# Tuning a minibinder against PqqD

The target is coenzyme PQQ synthesis protein D (PqqD) from Amycolatopsis.

Target sequence: MKLAKNVVFCETEYGAVLLDEASGLYWTLNPTGALAMGVLLDGKDKGDAVEAVVELYPASRDIVSTDVSNLLDQLHEAGLVEEK

Starting binder: SKYKIFEKDNDNYKVTLYYDEDGGFPSAISRKSDEEIEKDLEELLEELEDEEEKEFVEDFLKLVKAARKVVKEYLKKR

In silico complex, binder last:
């Protein structure tokens, strides 16, 4: 998975931002979303992203897996990410 | 359990906030206007009575303000 053209990933104090430089639209990620996104942009898969989140934020694995899937769906629908 | 605590979709921004009694969660928002979402979240805080819901929305508001600051700075560098 990689960022779409004109999209940049910017870290913030409380999470991260995905900014589409062409439109000026941006998406805000909370800390768990930012962590998951960083893992996926590093070329790893969803399972690796879920493990990273669960390791740092003690939450249900099923809940985290669903949230990561929803995040990916939203990013694809918004045109922010592409398959490598 | 999880339920929607705030939802708005207009020309300026799109946001859906899910409150999860078992923990908070990633959300994505689309924005054209930084100030409107902050105002709407501040109004939501005035309406909420549950302290845990208030805390969740306060944390999200901090996230929105930080995002606005980073985006503003990034675009100025270009």
């Amino acid at each position: 998975m990689k960022l779409a053209k004109n999209v940049v990933f910017c870290e913030t104090e409380y999470g991260a931002v995905l900014l589409d430089e062409a439109s000026g639209l941006y998406w805000t990620l909370n800390p768990t979303g930012a962590l998951a996104m960083g893992v996926l942009l590093d070329g790893k898969d969803k399972g690796d992203a879920v493990e990273a989140v669960v390791e740092l934020y003690p939450a249900s694995r099923d809940i985290v897996s669903t949230d990561v899937s929803n995040l990916l769906d939203q990013l694809h629908e918004a045109g922010l990410v592409e398959e490598k | 359990s999880k339920y929607k605590i705030f939802e708005k979709d207009n020309d300026n921004y799109k946001v859906t906030l899910y409150y999860d009694e078992d923990g908070g969660f990633p959300s994505a928002i689309s924005r054209k206007s930084d100030e409107e979402i902050e105002k709407d979240l501040e109004e939501l805080l005035e309406e909420l009575e549950d302290e845990e819901e208030k805390e969740f929305v306060e944390d999200f508001l901090k996230l929105v303000k930080a995002a606005r600051k980073v985006v503003k700075e990034y675009l100025k560098k270009r």

All structures and binding effects described here are computed, not measured.

## 1. Lys2Arg/Pro26Phe/Lys32Val

This mutant is predicted to bind more tightly than the starting design. Binder Arg2 keeps the salt bridge to target Asp67. Where Pro26 only grazed the surface, Phe26 rests against Asp67 and makes backbone hydrogen bonds to target Asn30 and Thr32.

Binder Val32 trades contact with target Leu25 for packing and backbone pairing with Tyr26, while binder Ser30 pairs with target Thr28. The loop seems to be lining up along the target's strand, though no single change can be credited. The mutant becomes the template, the design on which further changes are made.

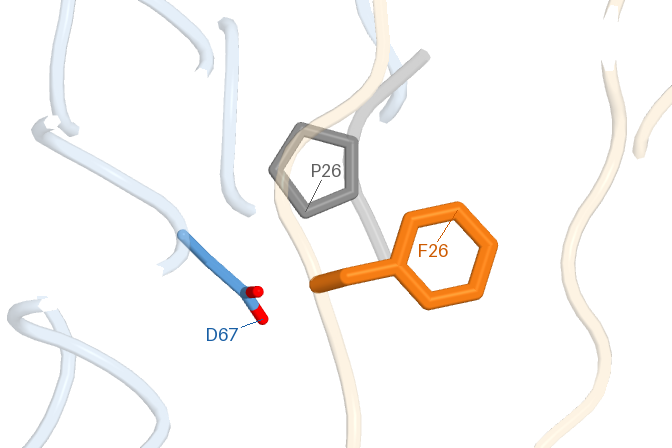
Pro26Phe near target Asp67, with the old binder laid onto the new pose, the old side chain gray, the new one orange and the target blue. Dashes in these pictures mark polar contacts in a single prediction; the text follows the consensus of the predictions, so the two can differ.

## 2. Ser33Leu/Phe60Tyr/Leu63Met/Ala67Trp

The mutant scores far below the template. Binder Trp67 replaces a small contact with target Tyr26 by spreading across Thr12, Val17, Thr28 and Leu29. Met63 shifts toward target Asn30 and Pro31, Leu33 reaches Leu25, and Tyr60 finds no lasting partner. Binder Lys62, Ala66 and Val70 all lose contacts, so the added bulk may unseat their helix.

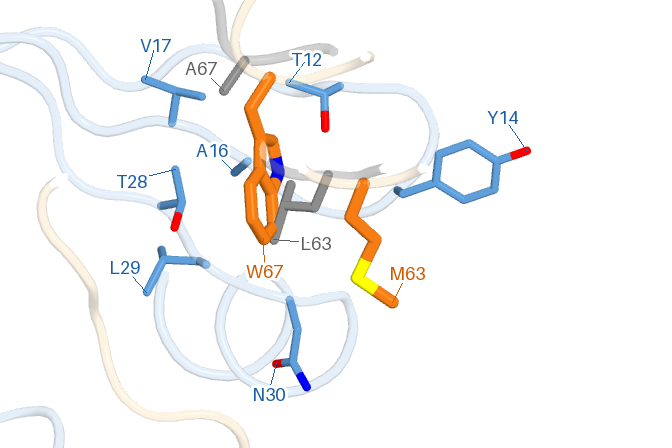
Ala67Trp and Leu63Met with target Thr12, Tyr14, Val17, Thr28 and Leu29.

## 3. Ser27Ile/Ala28Gly/Ser30Asn/Tyr74Arg

These changes are predicted to strengthen binding. Binder Ser27 offered a hydrogen bond to the backbone of target Gly33; Ile27 instead nestles among Thr32, Gly33, Val53, Asp67 and Leu71. Binder Gly28 pairs its backbone with target Asn30, and binder Asn30 maintains the pairing with Thr28.

On the helix, Arg74 keeps the tyrosine's contacts with target Val8, Leu19 and Glu21 and takes over the Glu21 salt bridge from binder Arg78. Any of these could contribute, and all four enter the template.

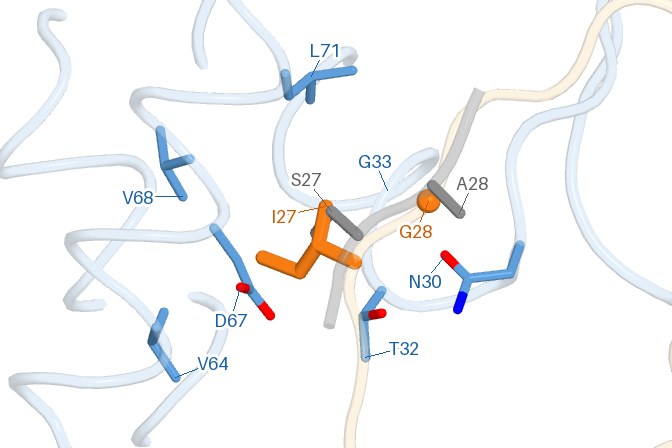
Ser27Ile and Ala28Gly with target Asn30, Thr32, Gly33, Asp67 and Leu71.

## 4. Phe25Tyr

Predicted binding is about the same. The binder's ring stays against target Thr32 and Tyr57 but exchanges Val53, Ala59 and Val64 for Pro58. The hydroxyl brings no evident benefit, and the template keeps Phe25.

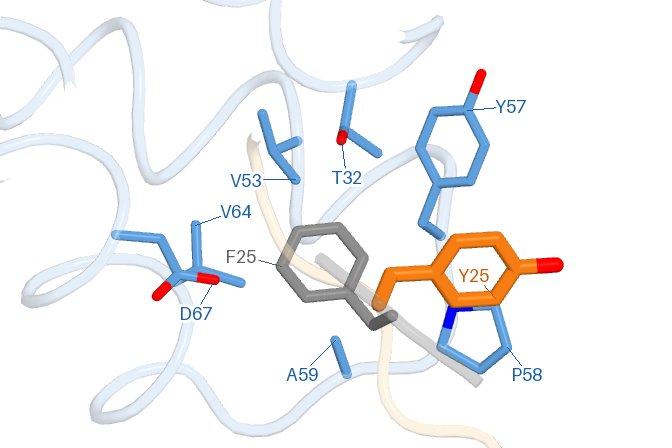
Phe25Tyr with target Thr32, Val53, Tyr57, Pro58, Ala59 and Val64.

## 5. Phe25Tyr/Ile27Trp/Val32Phe

The calculation disfavors this combination. Binder Trp27 retains most of the isoleucine's partners but loses target Leu71, and Tyr25 now hardly meets the target. Phe32 preserves the pairing with target Tyr26 and adds Thr28. Since Tyr25 was tolerated alone, crowding by the other new rings is a plausible cause.

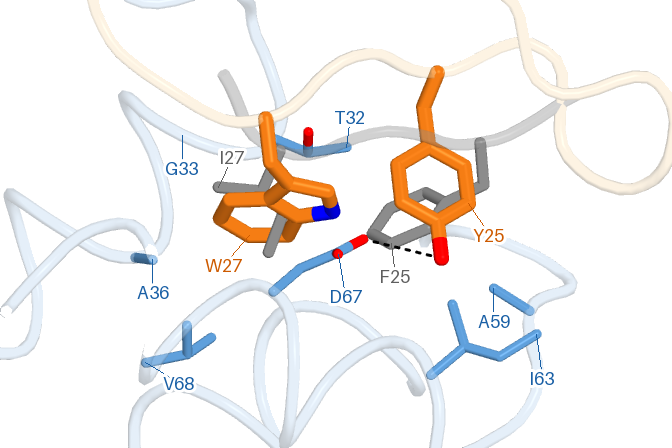
Ile27Trp and Phe25Tyr with target Thr32, Gly33, Ala59 and Asp67.

## 6. Ile27Arg

Arginine here is predicted to weaken binding. It abandons the isoleucine's site and merely brushes target Asn30 and Gln74, while binder Gly28 loses a hydrogen bond to target Asn30. A long, charged side chain apparently fits this largely nonpolar spot poorly, even with target Asp67 nearby.

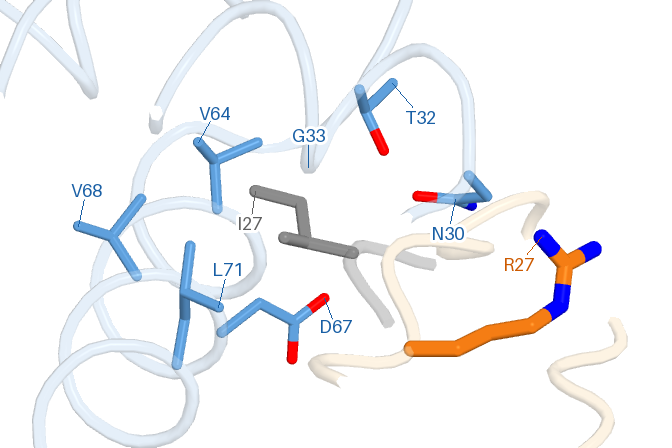
Ile27Arg with target Asn30, Thr32, Gly33, Asp67 and Leu71.

## 7. Arg2Lys/Asn30Ser/Val32Ser/Arg68Tyr

This mutant is predicted to bind much more weakly. Binder Lys2 still bridges to target Asp67, and position 68 remains peripheral. In the loop, Ser30 pairs with target Tyr26 instead of Thr28, and Ser32 loses its backbone bond, suggesting a slip in register. Ser30 paired with Thr28 in mutant 1, so losing the strand-favoring valine may matter more.

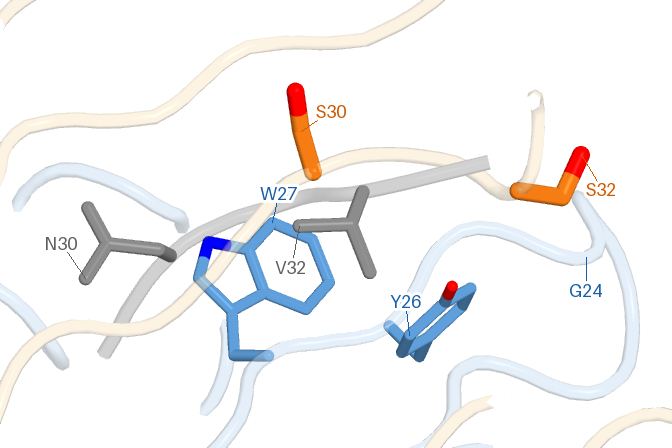
Val32Ser and Asn30Ser with target Gly24, Tyr26 and Trp27, the old binder laid onto the new pose.

## 8. Ile27Ala

Alanine scores above the template. Of the isoleucine's partners, it keeps only target Asp67 and Leu71, while binder Ile29 gains a backbone hydrogen bond to target Gln74. That bond also appeared in mutants 5 and 6, so the contacts do not fully explain the gain. Perhaps a methyl group lets the loop settle with less strain. Ala27 joins the template.

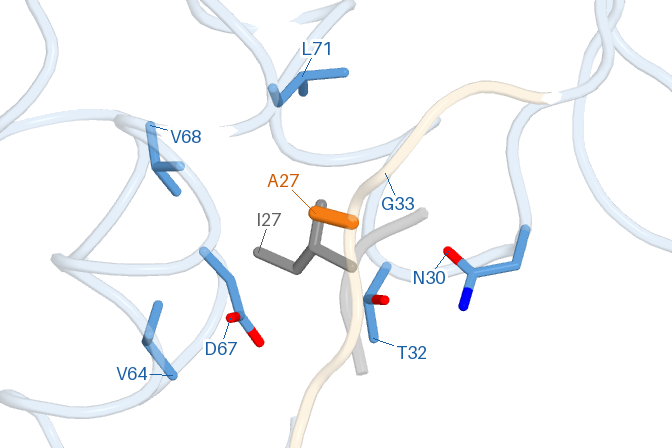
Ile27Ala with target Thr32, Gly33, Asp67 and Leu71.

## 9. Ala27Tyr/Ser33Gly/Leu63Met

Together these are predicted to weaken binding. Binder Tyr27 leaves target Asp67 and Leu71, consistent with limited room there. Gly33 loses the backbone hydrogen bond to target Tyr26, and Met63 swaps Gly15 and Thr28 for Leu29 and Asn30. The cost cannot be assigned to one change.

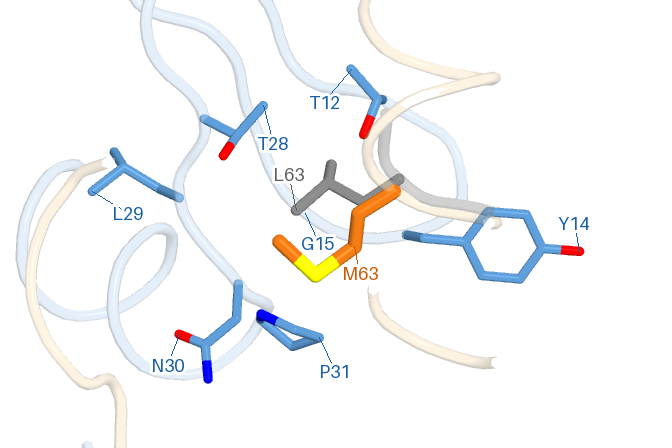
Leu63Met with target Tyr14, Gly15, Thr28, Leu29 and Asn30.

## 10. Phe26Trp/Ile29Arg/Lys62Leu/Leu75Ala

The calculation strongly disfavors this mutant. Binder Ile29 lay among target Trp27, Leu29, Gln74 and Leu75, whereas Arg29 retains only Trp27. Trp26 loses its backbone bonds, and the loop's pairing with target Tyr26 and Thr28 disappears. Binder Leu62 still meets Tyr14, but Ala75 no longer reaches Leu19. Putting a charge in place of a hydrophobic anchor may help dislodge the loop.

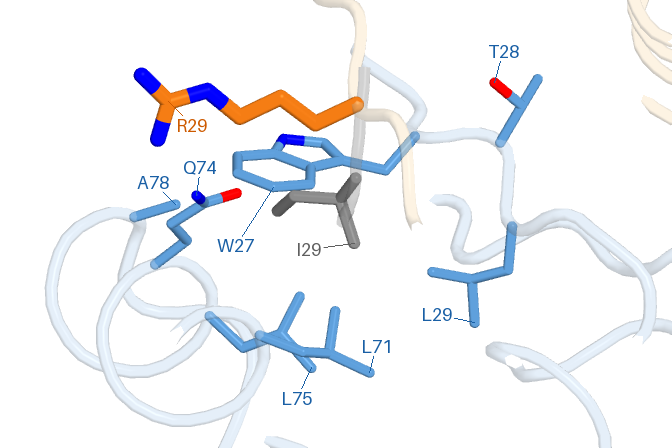
Ile29Arg with target Trp27, Leu29, Gln74 and Leu75.

## 11. Arg2Asp/Arg31Glu/Asp34Gln/Lys62Ala

Predicted binding is much weaker. Binder Asp2 cannot form the salt bridge to target Asp67. Glu31 and Ala62 still touch target Trp27 and Tyr14, respectively, and Gln34 stays marginal. Three positive charges are removed and two become negative, which probably suits this acidic target badly.

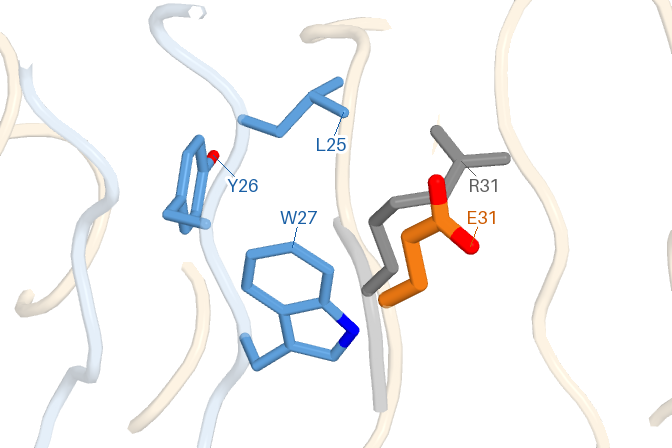
Arg31Glu with target Leu25, Tyr26 and Trp27.

## 12. Phe26Met/Phe60Ile/Leu63Phe

These changes score far below the template. Binder Met26 loses the backbone bond to target Thr32, and Ile60 gives up a faint contact with Thr28. Phe63 keeps target Tyr14 but leaves Gly15 and Thr28 for Asn30. Binder Ala66 and Ala67 also lose their partners, hinting that the helix sits less snugly.

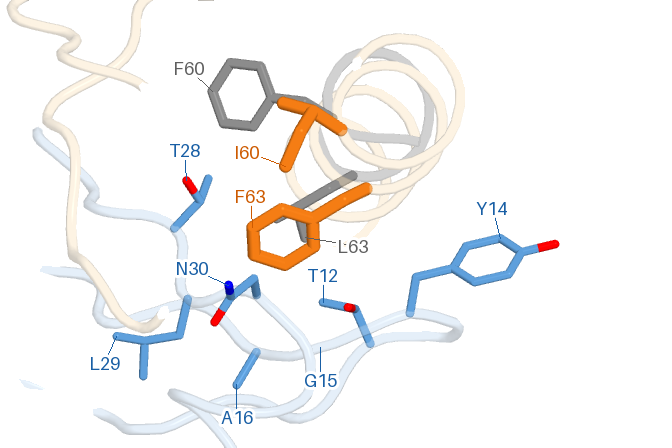
Leu63Phe and Phe60Ile with target Tyr14, Gly15, Thr28 and Asn30.

## 13. Ala67Val

The valine mutant is predicted to bind more weakly. Binder Val67 keeps target Val17 and Tyr26 and adds Thr28, so lost contact is not the explanation. Its branched side chain may crowd a tight space, and valine is also less suited to helices than alanine.

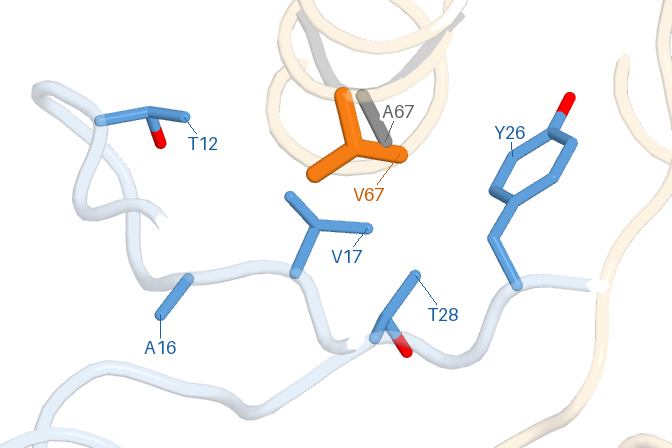
Ala67Val with target Val17, Tyr26 and Thr28.

## 14. Arg2Thr/Ala66Gln/Val70Arg/Leu75Met

This set is predicted to weaken binding greatly. Binder Gln66 hydrogen-bonds to target Thr12 and the Glu13 backbone, and Arg70 to the Glu11 backbone. These bonds replace close packing against Thr12 and Cys10, and may not repay the cost of shedding water. Binder Met75 keeps target Leu19, but Thr2 forfeits the Asp67 salt bridge.

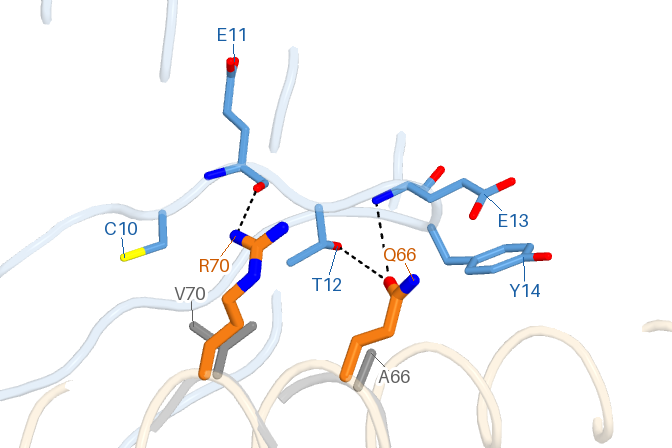
Ala66Gln and Val70Arg with target Cys10, Glu11, Thr12, Glu13 and Tyr14.

## 15. Phe60Leu/Lys62Met/Ala67Ser

The mutant is strongly disfavored by the calculation. Binder Ser67 only skims target Val17 and Tyr26, where alanine sat closely, so a hydroxyl may be unwelcome there. Met62 stays against target Tyr14, while Leu60 falls out of contact. Any of the three could share the blame.

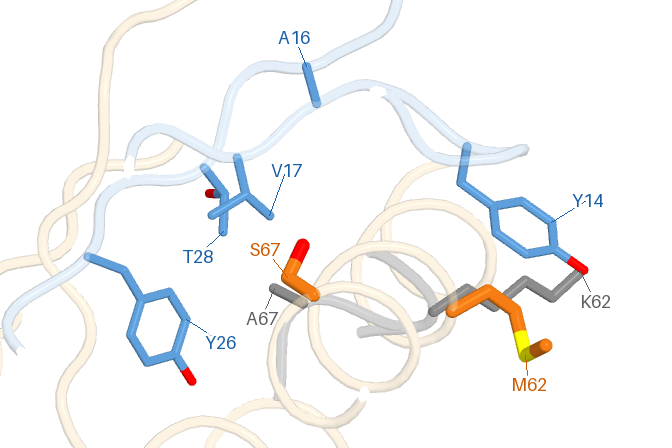
Ala67Ser and Lys62Met with target Tyr14, Val17, Tyr26 and Thr28.

## 16. Phe60Tyr

Tyrosine scores below the template. It forms a hydrogen bond to target Thr28, which binder Phe60 scarcely reached, so the contacts do not account for the drop. Position 60 may matter chiefly for the binder's own packing.

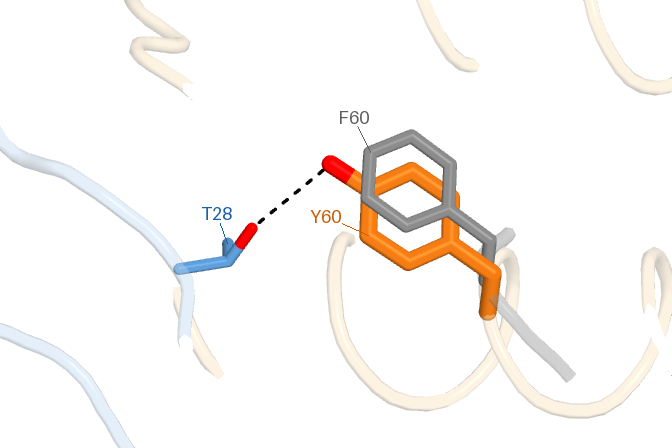
Phe60Tyr beside target Thr28.

## 17. Arg2Leu/Lys62Val/Val71Met

Much weaker binding is predicted for this mutant. Binder Val62 keeps target Tyr14, and Met71 adds Val17 to its contacts with Leu19 and Tyr26. However, Leu2 loses the Asp67 salt bridge, and binder Leu63 and Ala66 part from target Gly15 and Thr12. Both the missing charge and a shifted helix could contribute.

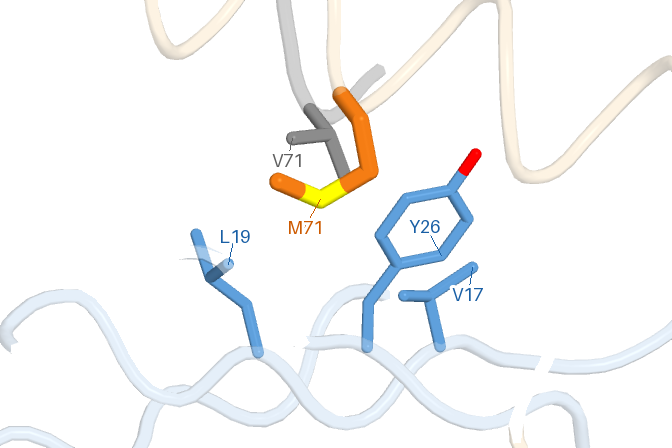
Val71Met with target Val17, Leu19 and Tyr26.

## What the predictions favor

The best design is mutant 8, which scores far above the start and has a confidently predicted interface. It carries Lys2Arg/Pro26Phe/Ser27Ala/Ala28Gly/Ser30Asn/Lys32Val/Tyr74Arg.

Final binder: SRYKIFEKDNDNYKVTLYYDEDGGFFAGINRVSDEEIEKDLEELLEELEDEEEKEFVEDFLKLVKAARKVVKERLKKR

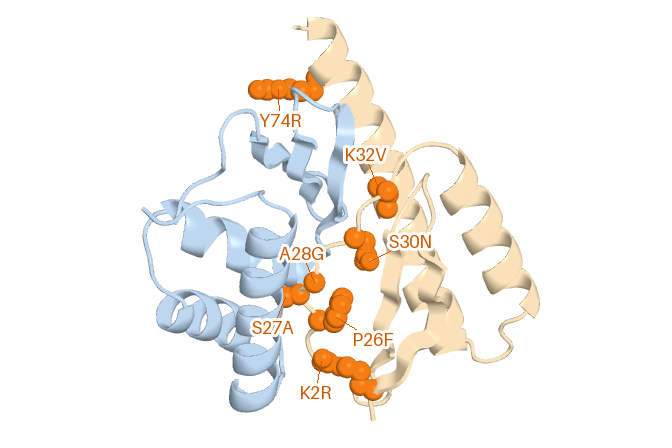
The final complex, with the target pale blue, the binder pale orange and side chains that differ from the start as orange spheres.

The predictions favor a binder loop whose backbone, at Asn30 and Val32, pairs with target Thr28 and Tyr26. Around it go an aromatic ring at binder position 25, Phe26, a small nonpolar residue at 27, Gly28, and hydrophobic Ile29 against target Trp27, Leu29 and Leu75.

On the binder helix, they favor compact nonpolar side chains: Leu63 by target Tyr14, Ala66 by Thr12, Ala67 by Val17, Val70 by Cys10, and Val71 and Leu75 by Leu19. Phe60 is best kept behind them. Positive charges at binder positions 2 and 74 complement target Asp67 and Glu21.

Single changes argue against arginine at binder position 27, valine at 67 and tyrosine at 60. Combined changes suggest, less firmly, avoiding large rings at 27, charge at 29, and loss of the positive charges at 2 and 62. Extra contacts or hydrogen bonds alone do not reliably improve predicted binding.